User: The target is 5-formyltetrahydrofolate cyclo-ligase from Corynebacterium matruchotii: MRAARTALSPEARAERDAAVVAAVTTLVRDRSWSRVAAYAPMAREPGGSLLVPALARLTTELWLPTCRPGRMLRWGRYTGPESVCAGMWGILEPRDAPQESDFLGSLDGVFVPAIAVDDQGFRLGQGAGFYDRALAGCAAPTVAVVYASEIMPVPHEPHDVMLDIIVSDG

The starting design is a 77-residue minibinder: MSREERIDELLDKAIEDPRRLTREDIRELAEEYPEEFEGKEEQFWEAVEEAKRNGRYPESSEKGKLFAELLKALLFR

Modelled complex:
């Protein structure tokens, strides 16, 4: 059950997203991360439109995903608004995505979307498993980015990816 | 063909060109991913139909935005 993303005013959501981004900023600075992968949040995802610009300012390399056949994610470098485009259906994706997901292990950290995560780092599985596949065997630290109310018990299967770090607005 | 292979084909089709999805393809995806579709499979189909007729993504319409949200939930999570 996910109750936390409903019924908030736009102003309250903006405050939560700013708090999420502040927590991400603290993590990046405390760990001295310079090369990271992340995602471009939809309007109701943690960080909203604030996340990518903040990470771009904080790091020297920011990598964003795009989908390919076979449940594969590929990764392209964000270098500003001109390096991405809204695809055919309005989903923001990098224009060039030369890196396969095994590249992620070379990065300082990987920010992963989740609708829920438990205190052990298991995220609620959803969708067709593109991230589960991309993160299998990933050597880089993985970071769940959630709203604090989304930290809750999560059922998991043996194949589910466990994330290393949890960041939230709380 | 196995169920998994069939779903892989549907996801690949959606990645390559969602306009190629048939109504049956969408029913099969909705059966596999009911939480992502949230009972909105008919609205999803209507967006595909509009894109087929217009030859392009209906990016400013409410149905087009719903379609983008559903695709992101399937493909980027």
């Amino acid at each position: 059950m996910r109750a936390a993303r409903t019924a908030l005013s736009p102003e309250a959501r903006a405050e939560r997203d700013a708090a999420v981004v502040a927590a991400v900023t603290t993590l990046v600075r405390d760990r001295s991360w310079s090369r990271v992968a992340a995602y471009a949040p939809m309007a109701r995802e943690p960080g909203g439109s604030l996340l990518v610009p903040a990470l771009a300012r904080l790091t020297t390399e920011l990598w964003l995903p795009t989908c390919r056949p076979g449940r594969m994610l590929r990764w392209g470098r964000y270098t500003g608004p001109e390096s991405v485009c809204a695809g055919m259906w309005g989903i923001l994706e990098p224009r060039d995505a030369p890196q396969e997901s095994d590249f992620l292990g070379s990065l300082d950290g990987v920010f992963v979307p989740a609708i829920a995560v438990d205190d052990q780092g298991f995220r609620l599985g959803q969708g067709a498993g593109f991230y589960d596949r991309a993160l299998a065997g990933c050597a880089a630290p993985t970071v769940a980015v959630v709203y604090a109310s989304e930290i809750m018990p999560v059922p998991h299967e043996p194949h589910d990816v466990m994330l290393d770090i949890i960041v939230s607005d709380g | 063909m196995s169920r998994e292979e069939r779903i892989d084909e549907l996801l690949d089709k959606a990645i390559e060109d969602p306009r190629r999805l048939t109504r049956e393809d969408i029913r099969e995806l909705a059966e596999e991913y009911p939480e992502e579709f949230e009972g909105k499979e008919e609205q999803f189909w209507e967006a595909v139909e509009e894109a087929k007729r217009n030859g392009r993504y209906p990016e400013s319409s409410e149905k087009g935005k719903l379609f983008a949200e559903l695709l992101k939930a399937l493909l980027f999570r």

What does the site look like?

Reply: The binder surrounds Trp89, on a target loop, with Pro18, Ala51, Tyr57, Pro58, Phe67 and Leu71. Its Ile15 and Leu75 meet target Phe130, while Leu11 and Tyr33 rest against target Ala128. Salt bridges join binder Asp8 to target Arg71, and binder Lys72 and Arg77 to target Glu45. All structures and binding outcomes here are computed estimates, not measurements.

User: Call the best design so far the parent sequence. What does Phe76Leu do?

Reply: Computed binding goes up. Near the binder's C-terminus, phenylalanine touches target Pro65, Thr66, Cys67, Ile91 and Glu93, of which leucine keeps Pro65 and Cys67. Binder Tyr57 also loses its hydrogen bond to the backbone of target Trp89. These losses don't explain the gain, though a smaller side chain may fit more easily. This candidate becomes the parent sequence.

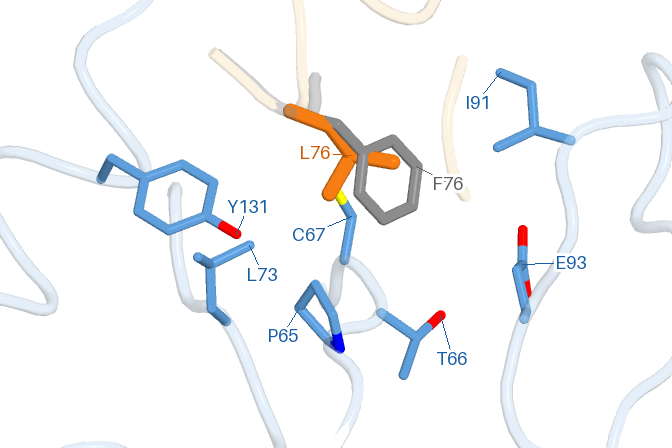
Phe76Leu near target Pro65, Cys67 and Ile91, with the old side chain gray, the new one orange and target residues blue. These views use one predicted model apiece and draw its polar contacts as dashes; a bond that most other predictions lack is treated as absent in the text.

User: What about Glu35Asp?

Reply: Predicted affinity is essentially unchanged. Neither side chain at this loop position makes lasting contact with the target, which probably explains why shortening it matters little. The parent sequence keeps Glu35.

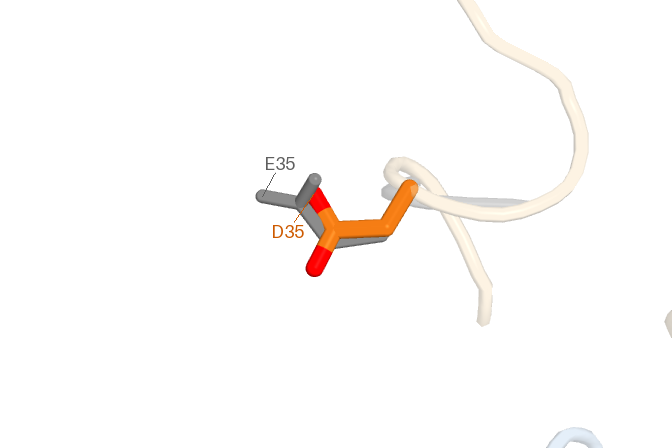
Glu35Asp, with no target residue near enough to draw.

User: And next door, Glu36Gln?

Reply: It comes out about level in the prediction and is not kept. Glutamine still lies against target Gly127 but lacks glutamate's hydrogen bond to that backbone. Binder Lys72 loses its salt bridge, while binder Arg77 gains contacts with target Ala40 and Pro113, so the effects may cancel.

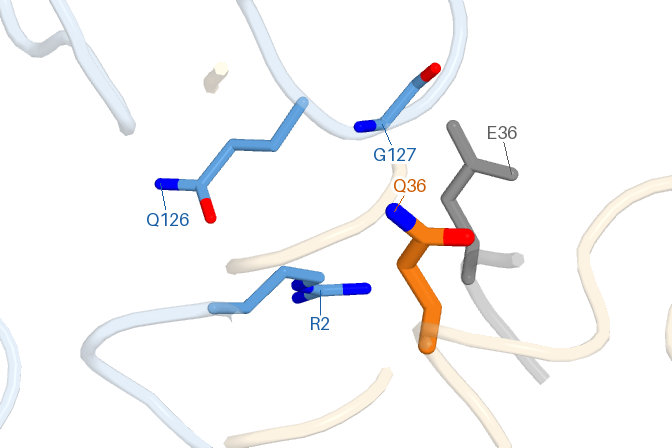
Glu36Gln beside target Arg2, Gln126 and Gly127.

User: How does Asp12Glu+Glu36Tyr fare?

Reply: The modelled interface deteriorates sharply. In the binder's first helix, Glu12 still touches target Pro69 but loses aspartate's hydrogen bond to the backbone of target Gly70. Binder Tyr36 keeps the bond to target Gly127 and also reaches target Gln126. Elsewhere, binder Ile15 and Tyr33 lose some packing, and the binder's Lys72 salt bridge breaks. The larger side chains may shift the binder, but neither can be blamed alone.

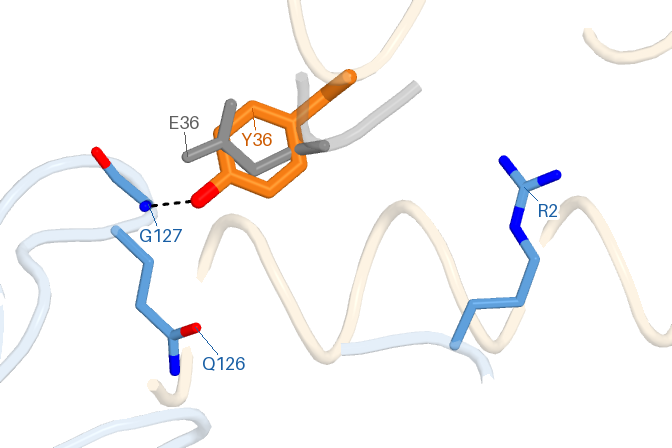
Glu36Tyr with target Arg2, Gln126 and Gly127.

User: What happens with Lys72His?

Reply: Computed binding holds roughly steady. In the binder's fourth helix, histidine keeps lysine's packing against target Met42 and Ile91, but gives up the salt bridge to target Glu45 and a hydrogen bond to the backbone of target Ala40. The contacts don't show why this costs so little. Lysine stays.

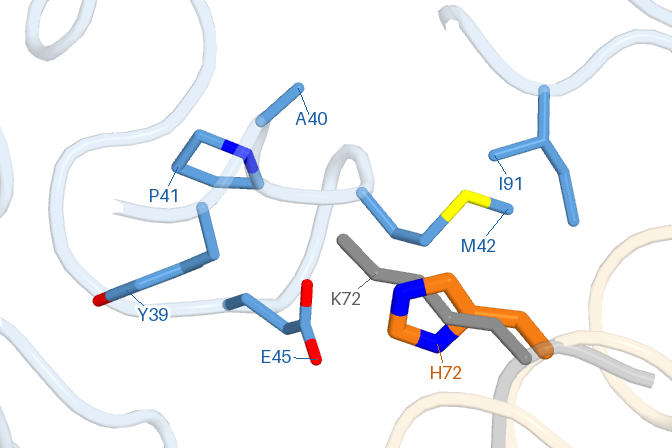
Lys72His among target Ala40, Met42, Glu45 and Ile91.

User: And Ala47Val+Leu71Glu?

Reply: Predicted affinity falls steeply. Ala47, in the binder's third helix, only grazes target Trp89, and valine finds no regular partner. In the fourth helix, Glu71 lies against target Trp89 and Ile91, as leucine does. Shielding a charge from water among hydrophobic groups is costly, so glutamate is the likelier cause, although the pair doesn't isolate it.

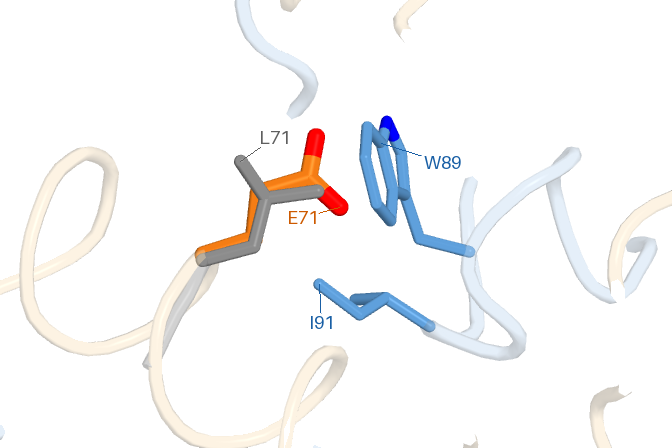
Leu71Glu next to target Trp89 and Ile91.

User: What does Lys72Leu+Arg77Gln give?

Reply: This candidate comes out behind in the prediction. Binder Leu72 touches target Met42 and Glu45 but cannot make lysine's polar bonds. At the binder's terminus, Gln77 stays against target Ile115 and replaces arginine's salt bridge to target Glu45 with a hydrogen bond. Removing both positive partners of that glutamate may be more than the site tolerates.

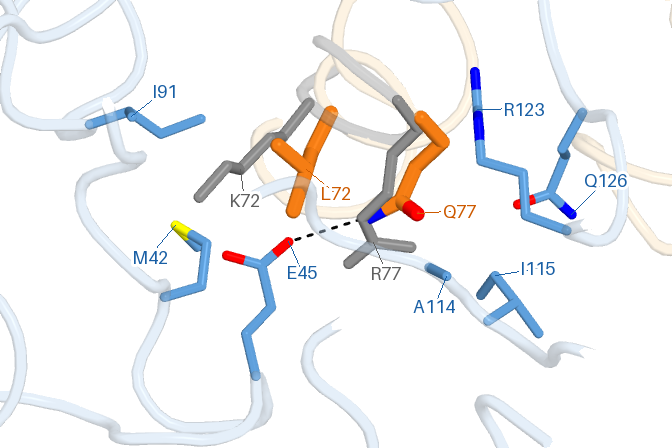
Lys72Leu+Arg77Gln with target Met42, Glu45 and Ile115.

User: How about Leu71Ile+Leu74Met?

Reply: Computed binding goes down. Binder Met74 preserves leucine's backbone-to-backbone hydrogen bond with target Ala128, but binder Ile71 loses leucine's hold on target Trp89 and Ile91. Isoleucine branches closer to the backbone, which suggests that shape matters here as well as hydrophobicity. The methionine may also contribute.

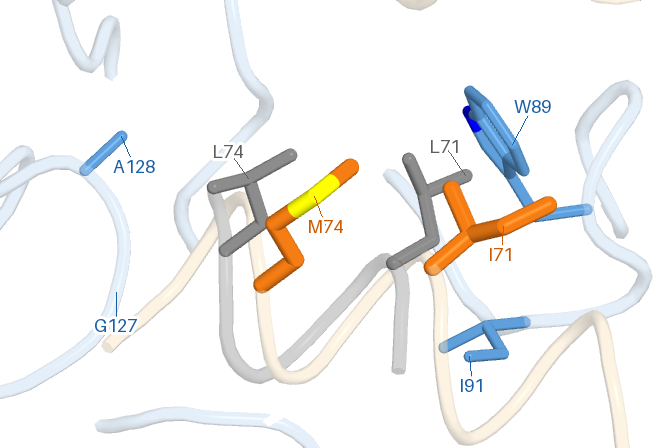
Leu71Ile+Leu74Met near target Trp89, Ile91, Gly127 and Ala128.

User: What is the result of Asp12Asn+Arg56Glu?

Reply: The modelled interface improves, and both changes enter the parent sequence. Binder Asn12, similar in length to aspartate, keeps the contact with target Pro69 and the hydrogen bond to target Gly70. Binder loop position 56 has no consistent target contact before or after. Elsewhere, binder Ala47 and Glu59 settle against target Trp89, and binder Glu38 meets target Arg2. The altered charges may help indirectly, but the credit cannot be divided.

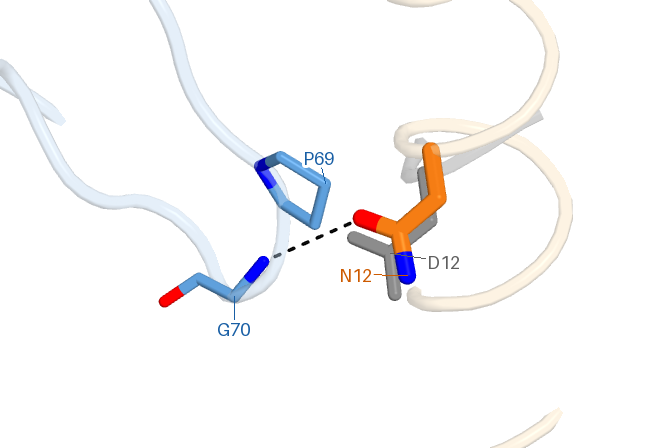
Asp12Asn beside target Pro69 and Gly70.

User: What does Lys72His do in this parent sequence?

Reply: Predicted affinity falls. Histidine again loses the bonds to target Ala40 and Glu45. This time, binder Glu59 and Gly64 also lose hydrogen bonds to target Gly90 and Trp89, respectively. Those additional losses may explain why a change that is neutral in one background is costly in another.

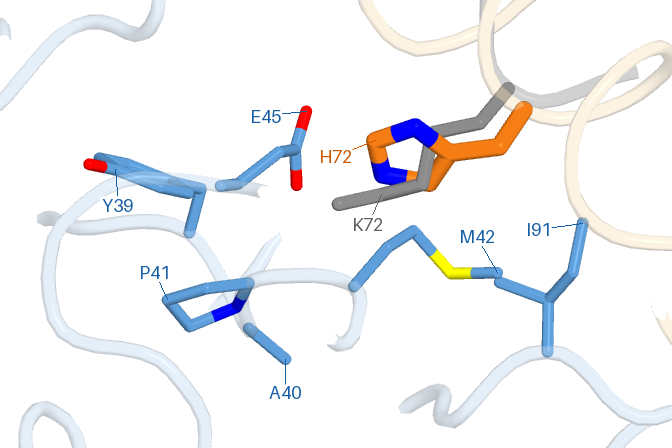
Lys72His with target Ala40, Met42, Glu45 and Ile91.

User: And Leu75Glu?

Reply: It comes out far behind in the prediction. Leucine, in the binder's fourth helix, nestles against target Cys67, Met88 and Phe130. Glutamate leaves the first two, forming a salt bridge with target Arg123 and hydrogen bonds to the backbone of target Phe130 and Tyr131. These bonds apparently cannot repay the lost hydrophobic packing and the cost of stripping water from a carboxylate.

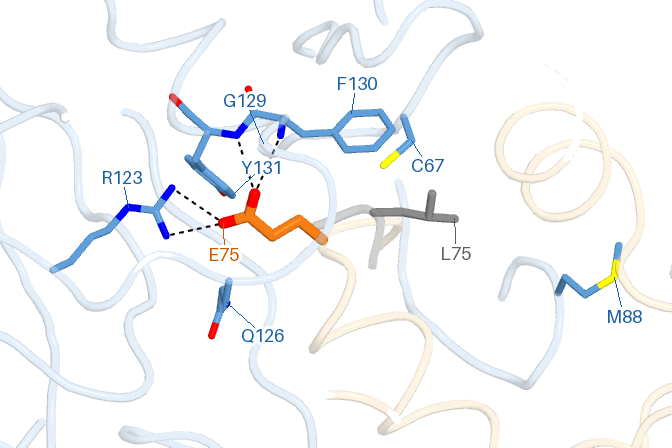
Leu75Glu among target Cys67, Met88, Arg123, Phe130 and Tyr131.

User: How does Ala47Gln compare?

Reply: The modelled interface deteriorates. Alanine sits against target Trp89 in the parent sequence, whereas glutamine makes no stable contact, and binder Glu59 loses touch with target Trp89 and Gly90. A small side chain probably lets this part of the binder approach the target loop more closely.

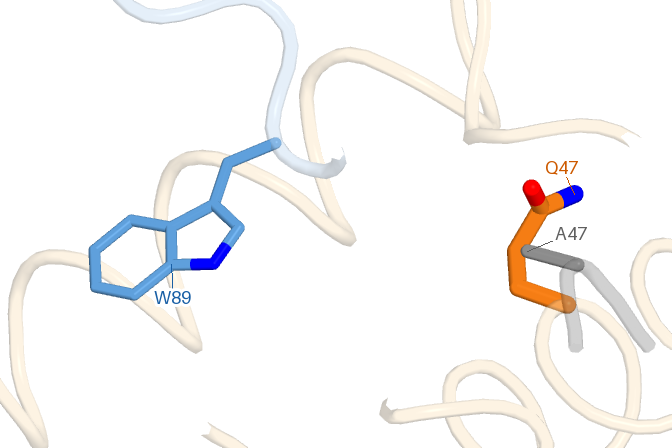
Ala47Gln near target Trp89.

User: And its neighbour, Val48Trp?

Reply: Computed binding goes down. Valine just brushes target Trp89, and tryptophan, despite its size, finds no lasting contact. Binder Ala47 and Ala51 both come away from target Trp89, although binder Leu75 now reaches it. The bulky ring may disturb how the third helix sits.

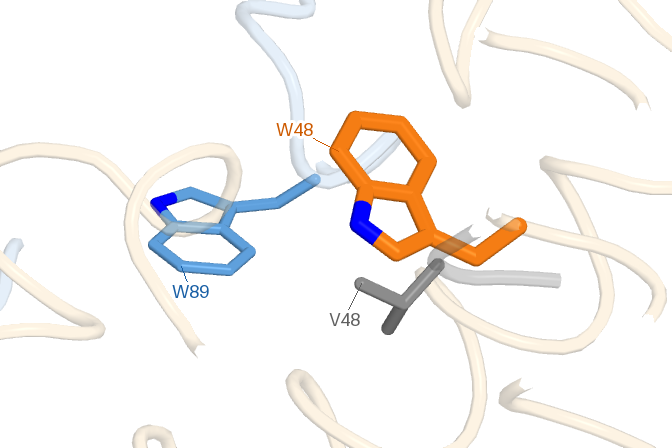
Val48Trp near target Trp89.

User: What about Leu11Glu+Pro58Ser?

Reply: Predicted affinity falls a long way, and the binder cannot be placed reliably, so its new contacts are unknown. In the parent sequence, helical Leu11 rests on target Arg71 and Ala128, and loop residue Pro58 on target Trp89. Making both polar may weaken two separate patches, though either change could dominate.

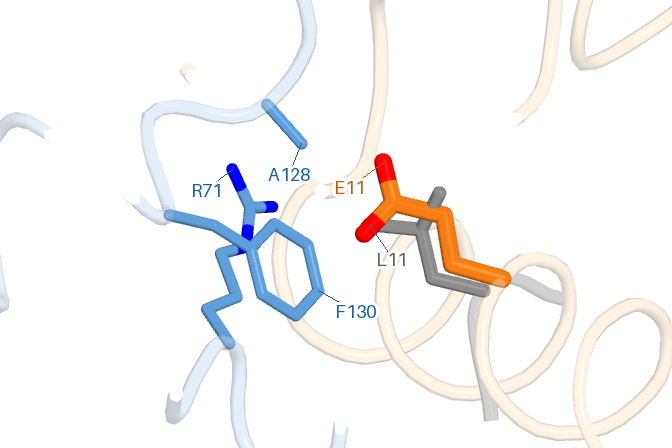
Leu11Glu laid onto the parent sequence's pose, with target Arg71, Ala128 and Phe130.

User: What does Ala68Gln do?

Reply: Predicted affinity rises, and the change is kept. Alanine, in the binder's fourth helix, touches only target Trp89. Glutamine retains that contact, extends to target Ile91 and hydrogen-bonds to the backbone of target Trp89 and Gly90, while binder Glu38 parts from target Arg2. The gain plausibly comes from a neutral amide adding bonds without sacrificing local packing.

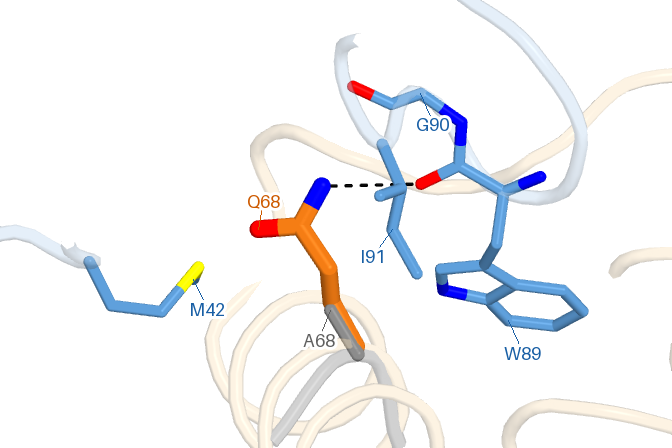
Ala68Gln with target Met42, Trp89, Gly90 and Ile91.

User: Which design is best overall?

Reply: Asp12Asn+Arg56Glu+Ala68Gln+Phe76Leu comes out far ahead of the start in the prediction, with a confidently modelled interface. Its sequence is: MSREERIDELLNKAIEDPRRLTREDIRELAEEYPEEFEGKEEQFWEAVEEAKRNGEYPESSEKGKLFQELLKALLLR

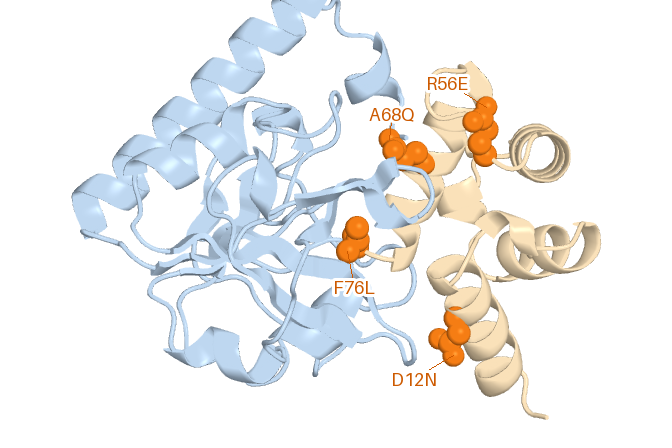
The whole final complex, with the target pale blue, the binder pale orange and side chains that differ from the start as orange spheres.

User: So what does this target want from a binder?

Reply: The predictions favor a close, largely hydrophobic fit around target Trp89, built from the binder's small Ala47 and Ala51, its Leu71, and the rings of its Pro18, Tyr57, Pro58 and Phe67. Binder Gln68 adds hydrogen bonds to that loop's backbone. Around target Cys67 and Phe130, they favor nonpolar side chains like binder Ile15 and Leu75, with leucine over phenylalanine at binder position 76.

Among polar contacts, they favor keeping binder Lys72 and Arg77 beside target Glu45, and probably a short side chain at binder position 12 that bonds to target Gly70. Conservative changes at binder positions 35 and 36 make little difference.

The predictions argue against glutamate at binder position 75, even with new polar bonds, and against added bulk at 47 and 48. Less certainly, because the evidence comes from paired changes, they also disfavor charge or altered branching at 71, enlarging 12 and 36 together, and making both 11 and 58 polar.